# Mutating a minibinder against a Synechocystis DUF4352 protein

The target, a DUF4352 domain-containing protein from Synechocystis: MTSPISGENQGVIMRVDDIVQDGRRLQLSVNLQNNSAEEVEFLYSFLEVRDQDNNLLSSFADSLPPSLPGDRQVYNGTIELFGPLPDSVRSVSIRLASYPDEKVKLQIDAIPIP

The starting binder, a helical protein of 90 residues: SKADLKRVVRKQLADKTELGHYKKDPRALLAFLRKLRMFHVVANPYGDPDISRMIVIIEELIEKVEEEPEKVKKYAETVIKALKEFLKTP

The two are predicted to dock like this:
């Protein structure tokens, strides 16, 4: 049985809904949900994607909201690698922290790359 | 590719909320500059001169923001202007 690929901190949840590889391009379909009472802001320049050897990969987010209201609604977007996926990559991790004080820290480890 | 780089740059310049943070917060601007540098390096395996010039500008701005964080607005506006000029290149 596979479990959902997700990370949670302080009522804020990030989930990976799909892993799409098109040639050497990698795109992760993700969503965010804030089950807390407080609005949480993200600055996606702080997004980090690393491989299994902790090497930083070039990544960006698309369509995710900069401010995540505490409304328990699901907001969909993508995390994409810029440039080709190196052959050595077998898994990736995502780290994203709230702006400005990093009180909410989201981390998803060991996302498998076929 | 240079075209893929320009597409990402256009998306970054369209996000007014994030640009506002870069003009006010030196930590936000540094994160942006470091990510931009990585995008340009990945896009430039063959030494495109416009991309190479952008890398030099970004590296200089990283140093300036670290040394003079109180001038963050000036440096943010400098990189935004440089990116707009980069988008005009062939």
């Amino acid at each position: 049985m596979t479990s959902p690929i997700s990370g949670e901190n302080q009522g804020v949840i990030m989930r990976v809904d799909d892993i799409v590889q098109d040639g050497r391009r990698l795109q992760l379909s993700v969503n965010l949900q804030n089950n807390s009472a407080e609005e949480v802001e993200f600055l996606y320049s702080f997004l980090e994607v690393r491989d299994q050897d902790n090497n930083l990969l070039s990544s960006f987010a698309d369509s995710l909201p900069p401010s995540l209201p505490g409304d328990r609604q699901v907001y969909n977007g993508t995390i994409e690698l810029f440039g080709p996926l190196p052959d050595s990559v077998r898994s990736v991790s995502i780290r994203l922290a709230s702006y400005p004080d990093e009180k909410v820290k989201l981390q998803i480890d060991a996302i498998p790359i076929p | 590719s240079k075209a893929d780089l320009k597409r990402v740059v256009r998306k970054q310049l369209a996000d007014k909320t994030e640009l506002g943070h870069y003009k006010k917060d030196p930590r936000a601007l540094l994160a942006f500059l470091r990510k931009l540098r990585m995008f340009h390096v990945v896009a430039n395996p063959y030494g495109d001169p416009d991309i190479s010039r952008m890398i030099v500008i970004i590296e200089e701005l990283i140093e300036k923001v670290e040394e003079e964080p109180e001038k963050v607005k000036k440096y943010a506006e400098t990189v935004i202007k440089a990116l707009k000029e980069f988008l005009k290149t062939p």

At one end of the site, target Phe60 and Phe82 form a hydrophobic patch flanked by Arg25 and Asp62. In the middle, target Leu47 and Ser59 offer backbone hydrogen bonds. At the other end lie target Leu43, Phe46 and Tyr99.

All structures and binding changes here are computed predictions, not measurements.

## E18Y and V79I

Does this design bind better or worse than the start? Better; predicted binding improves.

Binder Glu18 touches target Leu43 and hydrogen-bonds to the Tyr44 backbone. The new tyrosine bonds to the target's Phe42 backbone and lies against Leu43, Tyr44 and Pro66. That broader packing may help, since binder position 79 makes no steady contact, but neither mutation is tested alone. Both carry forward into the current lead.

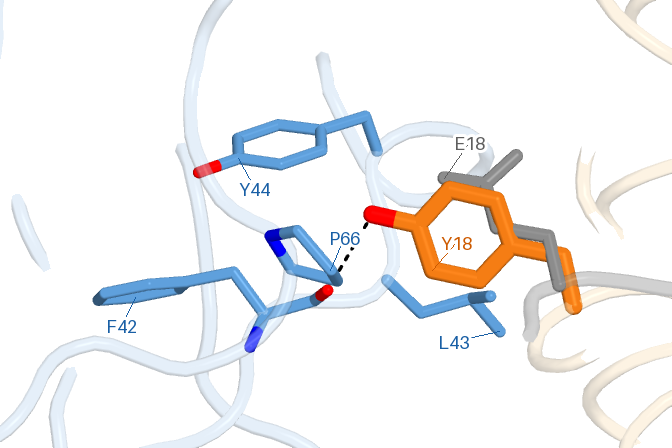
E18Y, with the old side chain gray, the new one orange, and target Phe42, Leu43, Tyr44 and Pro66 blue. In every panel, a dashed line is a polar contact in that particular model; the discussion ignores those that don't recur across predictions.

## H21Y and A43R

Is this pair predicted to improve on the current lead? No, it is a step backward.

Binder Tyr21 keeps histidine's hydrogen bond to target Glu41 but no longer packs against it. Binder Arg43 puts a charge beside target Phe82, plausibly a poorer neighbor than alanine.

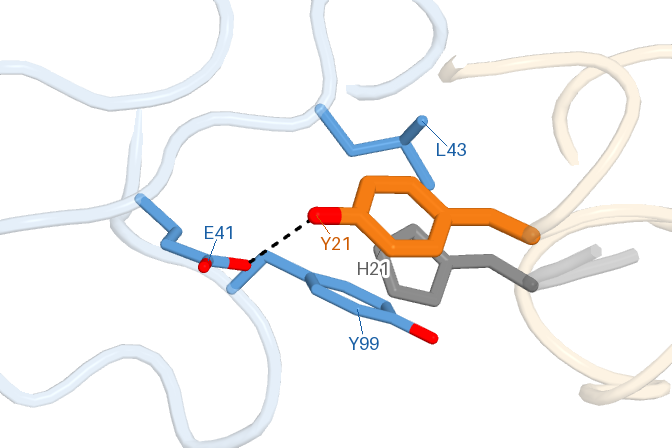
H21Y beside target Glu41, Leu43 and Tyr99.

## K35S and V42Y

Is it true that this design binds more poorly than the current lead? Yes, predicted binding drops.

Binder Lys35 hydrogen-bonds to the backbone of target Leu47 and Ser59, and serine appears too short to reach. Binder Tyr42 touches target Phe82 as valine does, so the lost bonds are the likelier cause.

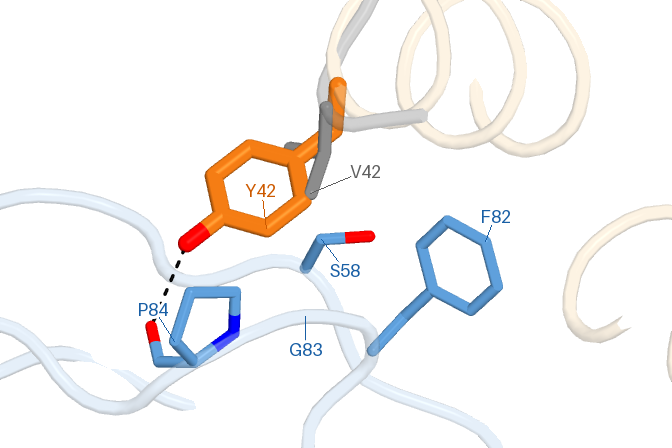
V42Y near target Ser58, Phe82, Gly83 and Pro84.

## K11T and H21R

Do these mutations strengthen or weaken binding? They weaken it in the prediction.

Binder Thr11 gives up lysine's salt bridge to target Asp62. Binder Arg21 gains a salt bridge to target Glu41 and takes over the Phe42 backbone bond from binder Tyr18, apparently without compensating.

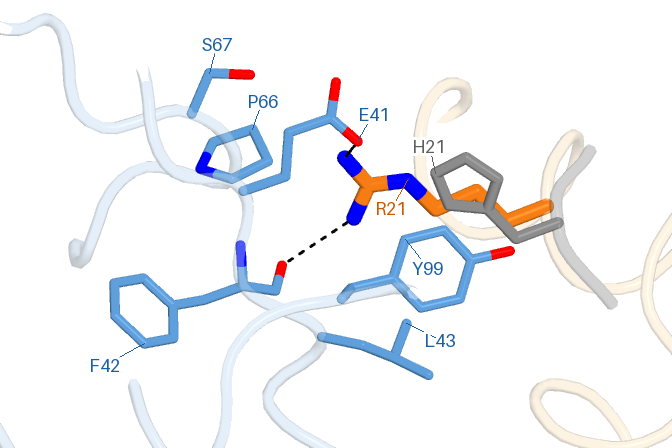
H21R among target Glu41, Phe42, Leu43 and Tyr99.

## H21V and F39Y

Should we expect an improvement from this pair? No, predicted binding is roughly equal.

Binder Val21 loses target Glu41 but stays against Tyr99. Binder Tyr39 trades contact with target Phe60 for a bond to the Ser59 backbone. The effects may cancel, or each may be small. The current lead stays.

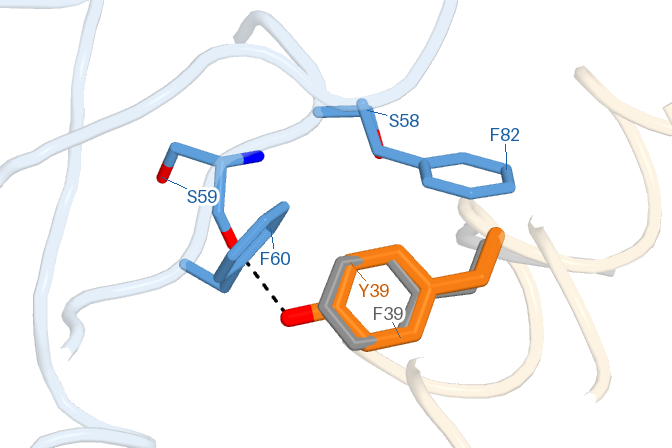
F39Y beside target Ser59, Phe60 and Phe82.

## A3K and T78I

Would a colleague be right to expect poorer binding here? No, modelled binding is comparable.

Neither binder position steadily contacts the target before or after, which fits the outcome. Neither mutation is kept.

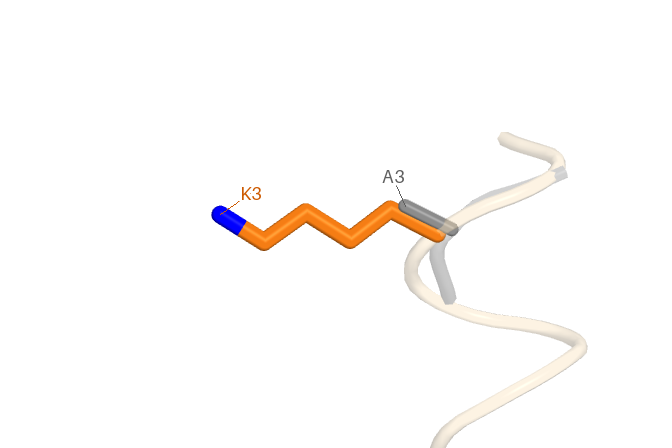
A3K, with no target residue near enough to draw.

## D4I and R27V

Does this design bind better or worse than the current lead? Far worse; predicted binding falls sharply.

Binder Arg27 forms a salt bridge with target Glu102 and bonds to the Pro100 backbone, whereas valine only touches target Phe46. Binder Ile4 still meets target Phe82 but removes a negative charge near target Arg25. Lost polar pairing probably matters.

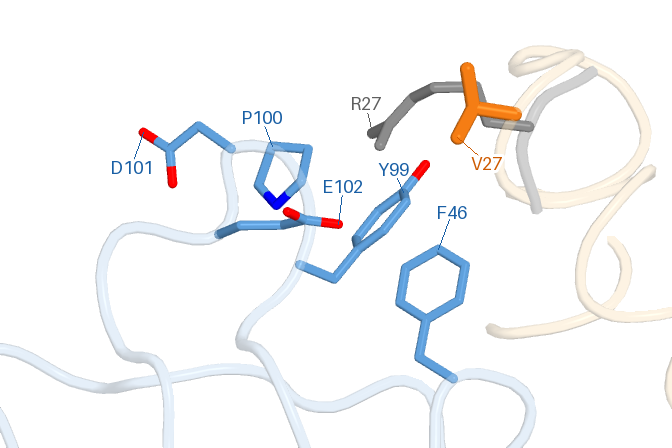
R27V near target Phe46, Pro100 and Glu102.

## Y18D and F39W

Is this design predicted to be an improvement? Yes, and it becomes the current lead.

Binder Trp39 keeps phenylalanine's packing against target Phe60 and Phe82 and adds a bond to the Ser59 backbone. Of tyrosine's contacts, binder Asp18 retains only target Leu43. Tryptophan, a large ring with a hydrogen-bond donor, plausibly outweighs that loss, although the mutations are not separated.

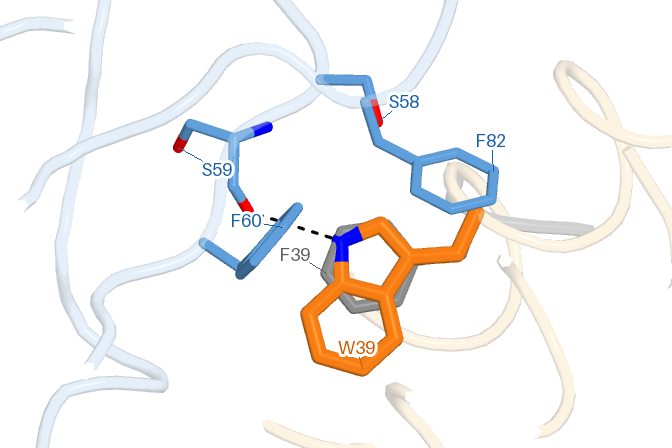
F39W beside target Ser59, Phe60 and Phe82.

## H21K and W39Y

Is it true that this pair weakens binding? Yes, according to the prediction.

Binder Tyr39 keeps the backbone bond to target Ser59 but loses Phe60. Binder Lys21 replaces histidine's hydrogen bond to target Glu41 with a salt bridge. Reduced coverage of the aromatic patch may explain the decline.

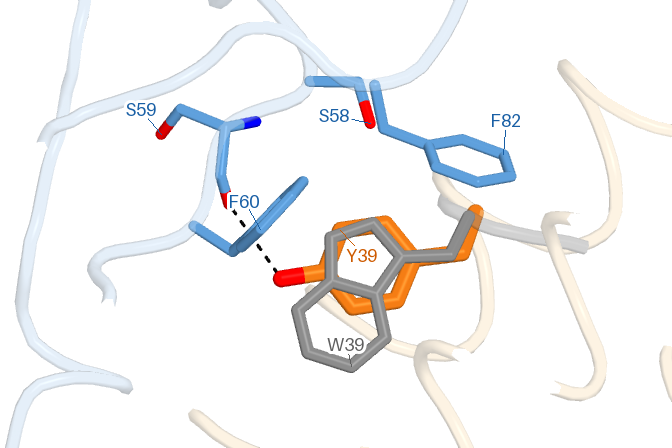
W39Y beside target Ser59, Phe60 and Phe82.

## L5V and D25N

Does binding rise or fall with these mutations? Computed binding falls.

Binder Val5 still touches target Phe82, and binder Asn25 still hydrogen-bonds to target Tyr99. The contacts do not explain this result.

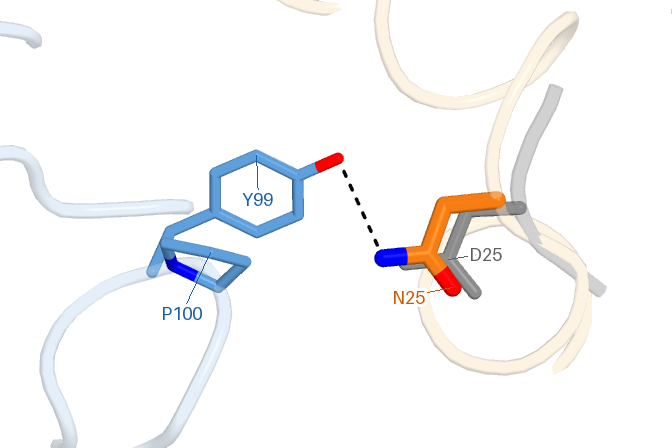
D25N near target Tyr99 and Pro100.

## V8I and K35I

Is this design expected to beat the current lead? No, it is a large step backward.

Binder Ile8 preserves valine's contacts with target Phe60 and Phe82. Binder Ile35 still touches target Ser45, but its side chain cannot make lysine's hydrogen bonds to target Leu47 and Ser59, the likelier problem.

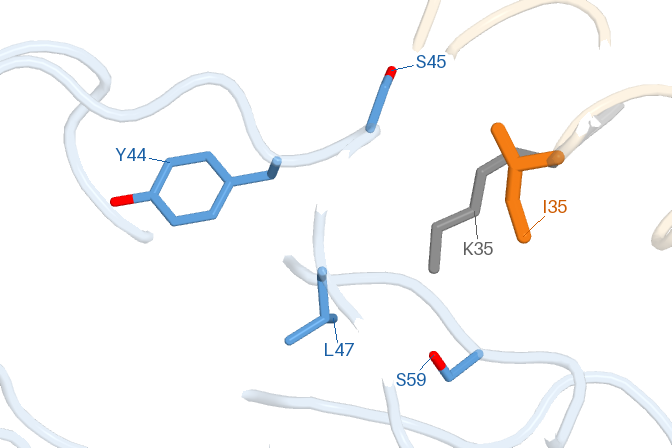
K35I among target Ser45, Leu47 and Ser59.

## D25F and M38H

Would a colleague be right that this design binds more poorly? Yes, predicted binding is far weaker.

In the current lead, binder Asp25 bonds to target Tyr99, and binder Met38 rests on target Leu56, Leu57 and Ser58. Phenylalanine cannot supply that bond, and histidine is more polar and less flexible than methionine. The mutant cannot be placed reliably, so these explanations are tentative.

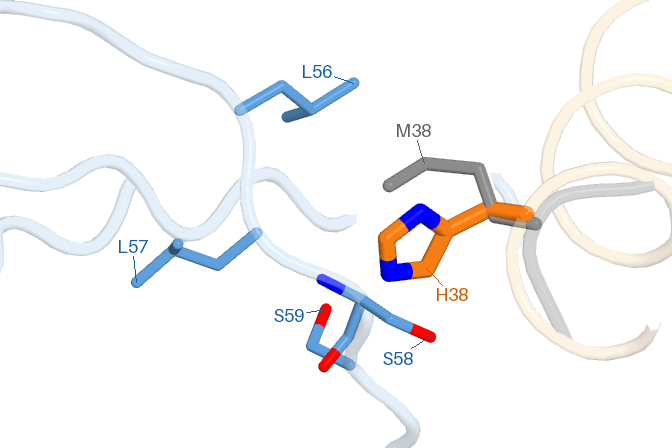
M38H laid onto the earlier design's pose, near target Leu56, Leu57 and Ser58.

## A31L and K35M

Is binding better or worse with this pair? Much worse, as modelled.

Binder Met35 has roughly lysine's length but loses the bonds to target Leu47 and Ser59, suggesting that the amino group matters. Binder Leu31 keeps alanine's contact with target Phe46 but loses Ser45, which may add to the cost.

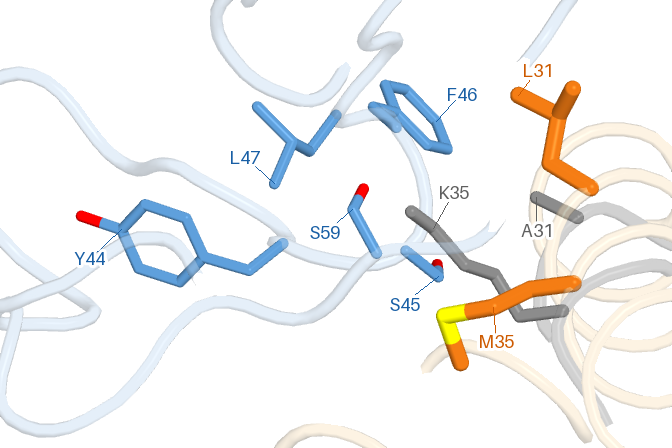
K35M and A31L near target Ser45, Phe46, Leu47 and Ser59.

## T17N and A28L

Do these mutations improve predicted binding? No, they set it far back.

Binder Thr17 only grazes target Glu41, while binder Ala28 lightly brushes target Leu43, Phe46 and Tyr99. Leucine may crowd that space, but the mutant's placement is too uncertain to tell.

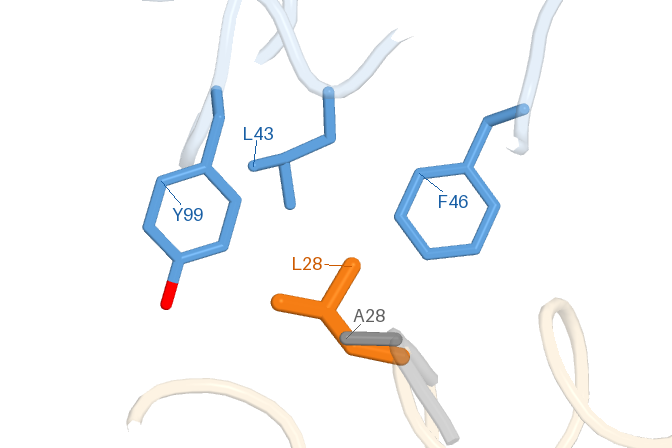
A28L near target Leu43, Phe46 and Tyr99.

## V8I and A28M

Is it true that this design binds less well than the current lead? Yes, by a wide predicted margin.

Binder Ile8 again keeps valine's contacts. Binder Met28 meets target Leu43, Phe46 and Tyr99 more fully than alanine, yet binder Leu5, Tyr22 and Arg27 lose their respective contacts with target Phe82, Leu43 and Glu102. The extra bulk may wedge the surfaces apart.

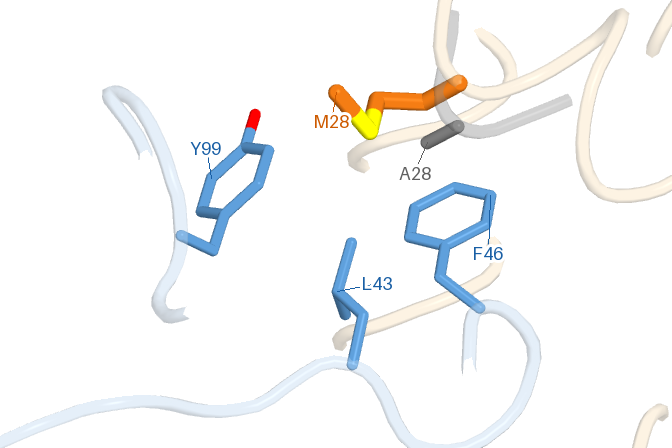
A28M near target Leu43, Phe46 and Tyr99.

## D4E and A43R

Does this pair help or hurt? It hurts predicted binding greatly.

In the current lead, binder Asp4 forms a salt bridge with target Arg25, and both it and binder Ala43 touch target Phe82. No dependable arrangement emerges for the mutant. Both designs carrying A43R fare worse, hinting that a bulky charge fits poorly here, though it is never tested alone.

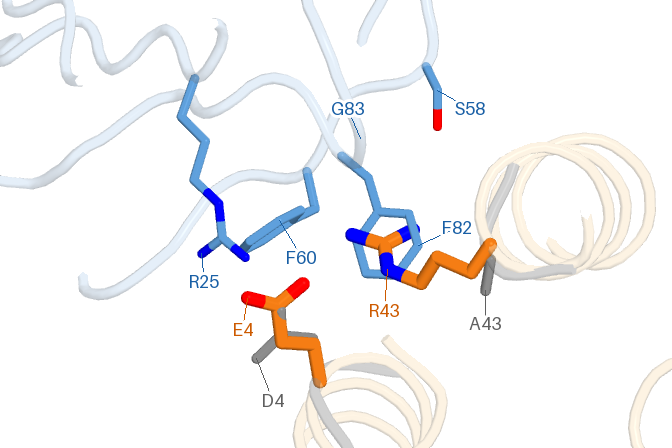
D4E and A43R laid onto the earlier design's pose, near target Arg25, Phe60 and Phe82.

## D18A and F32W

Is this design predicted to improve on the current lead? Yes, and both mutations are kept.

Binder Ala18 has less contact with target Leu43 than aspartate, and binder Trp32, like phenylalanine, only skims target Ser45. Elsewhere, binder Lys11 gains packing against target Asp62, while binder Met38 loses target Leu57. These small shifts do not explain the gain.

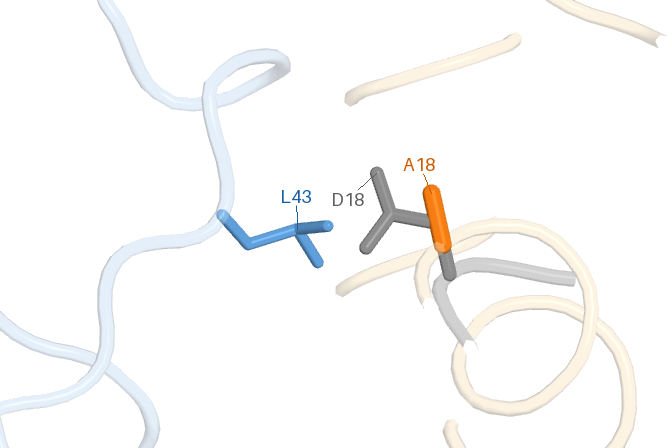
D18A beside target Leu43.

## What this target wants from a binder

The best design overall carries E18A, F32W, F39W and V79I and is predicted to bind far better than the start: SKADLKRVVRKQLADKTALGHYKKDPRALLAWLRKLRMWHVVANPYGDPDISRMIVIIEELIEKVEEEPEKVKKYAETIIKALKEFLKTP

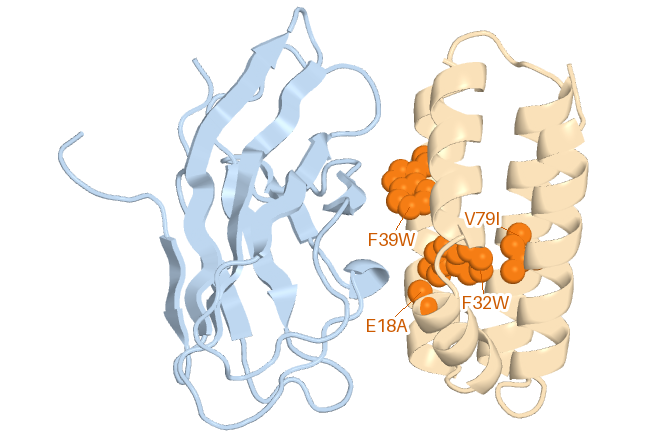
The final complex, with the target pale blue, the binder pale orange and side chains that differ from the start as orange spheres.

Because the mutations come in pairs, preferences at single positions are inferences. The predictions favor hydrophobic cover for target Phe60 and Phe82, supplied by binder Leu5, Val8, Trp39, Val42 and Ala43, with binder Met38 alongside on target Leu56. Tryptophan seems best at binder position 39, where it reaches both rings and bonds to the target's Ser59 backbone.

They also favor binder Lys35 for its backbone hydrogen bonds, Asp25 against target Tyr99, and complementary charges: binder Asp4, Lys11 and Arg27 opposite target Arg25, Asp62 and Glu102. No design replacing binder His21 improves, whereas position 18 accepts varied side chains.

The predictions disfavor removing the amino group at binder position 35, breaking those charge pairs, or putting bulky residues in place of the binder's alanines at 28, 31 and 43.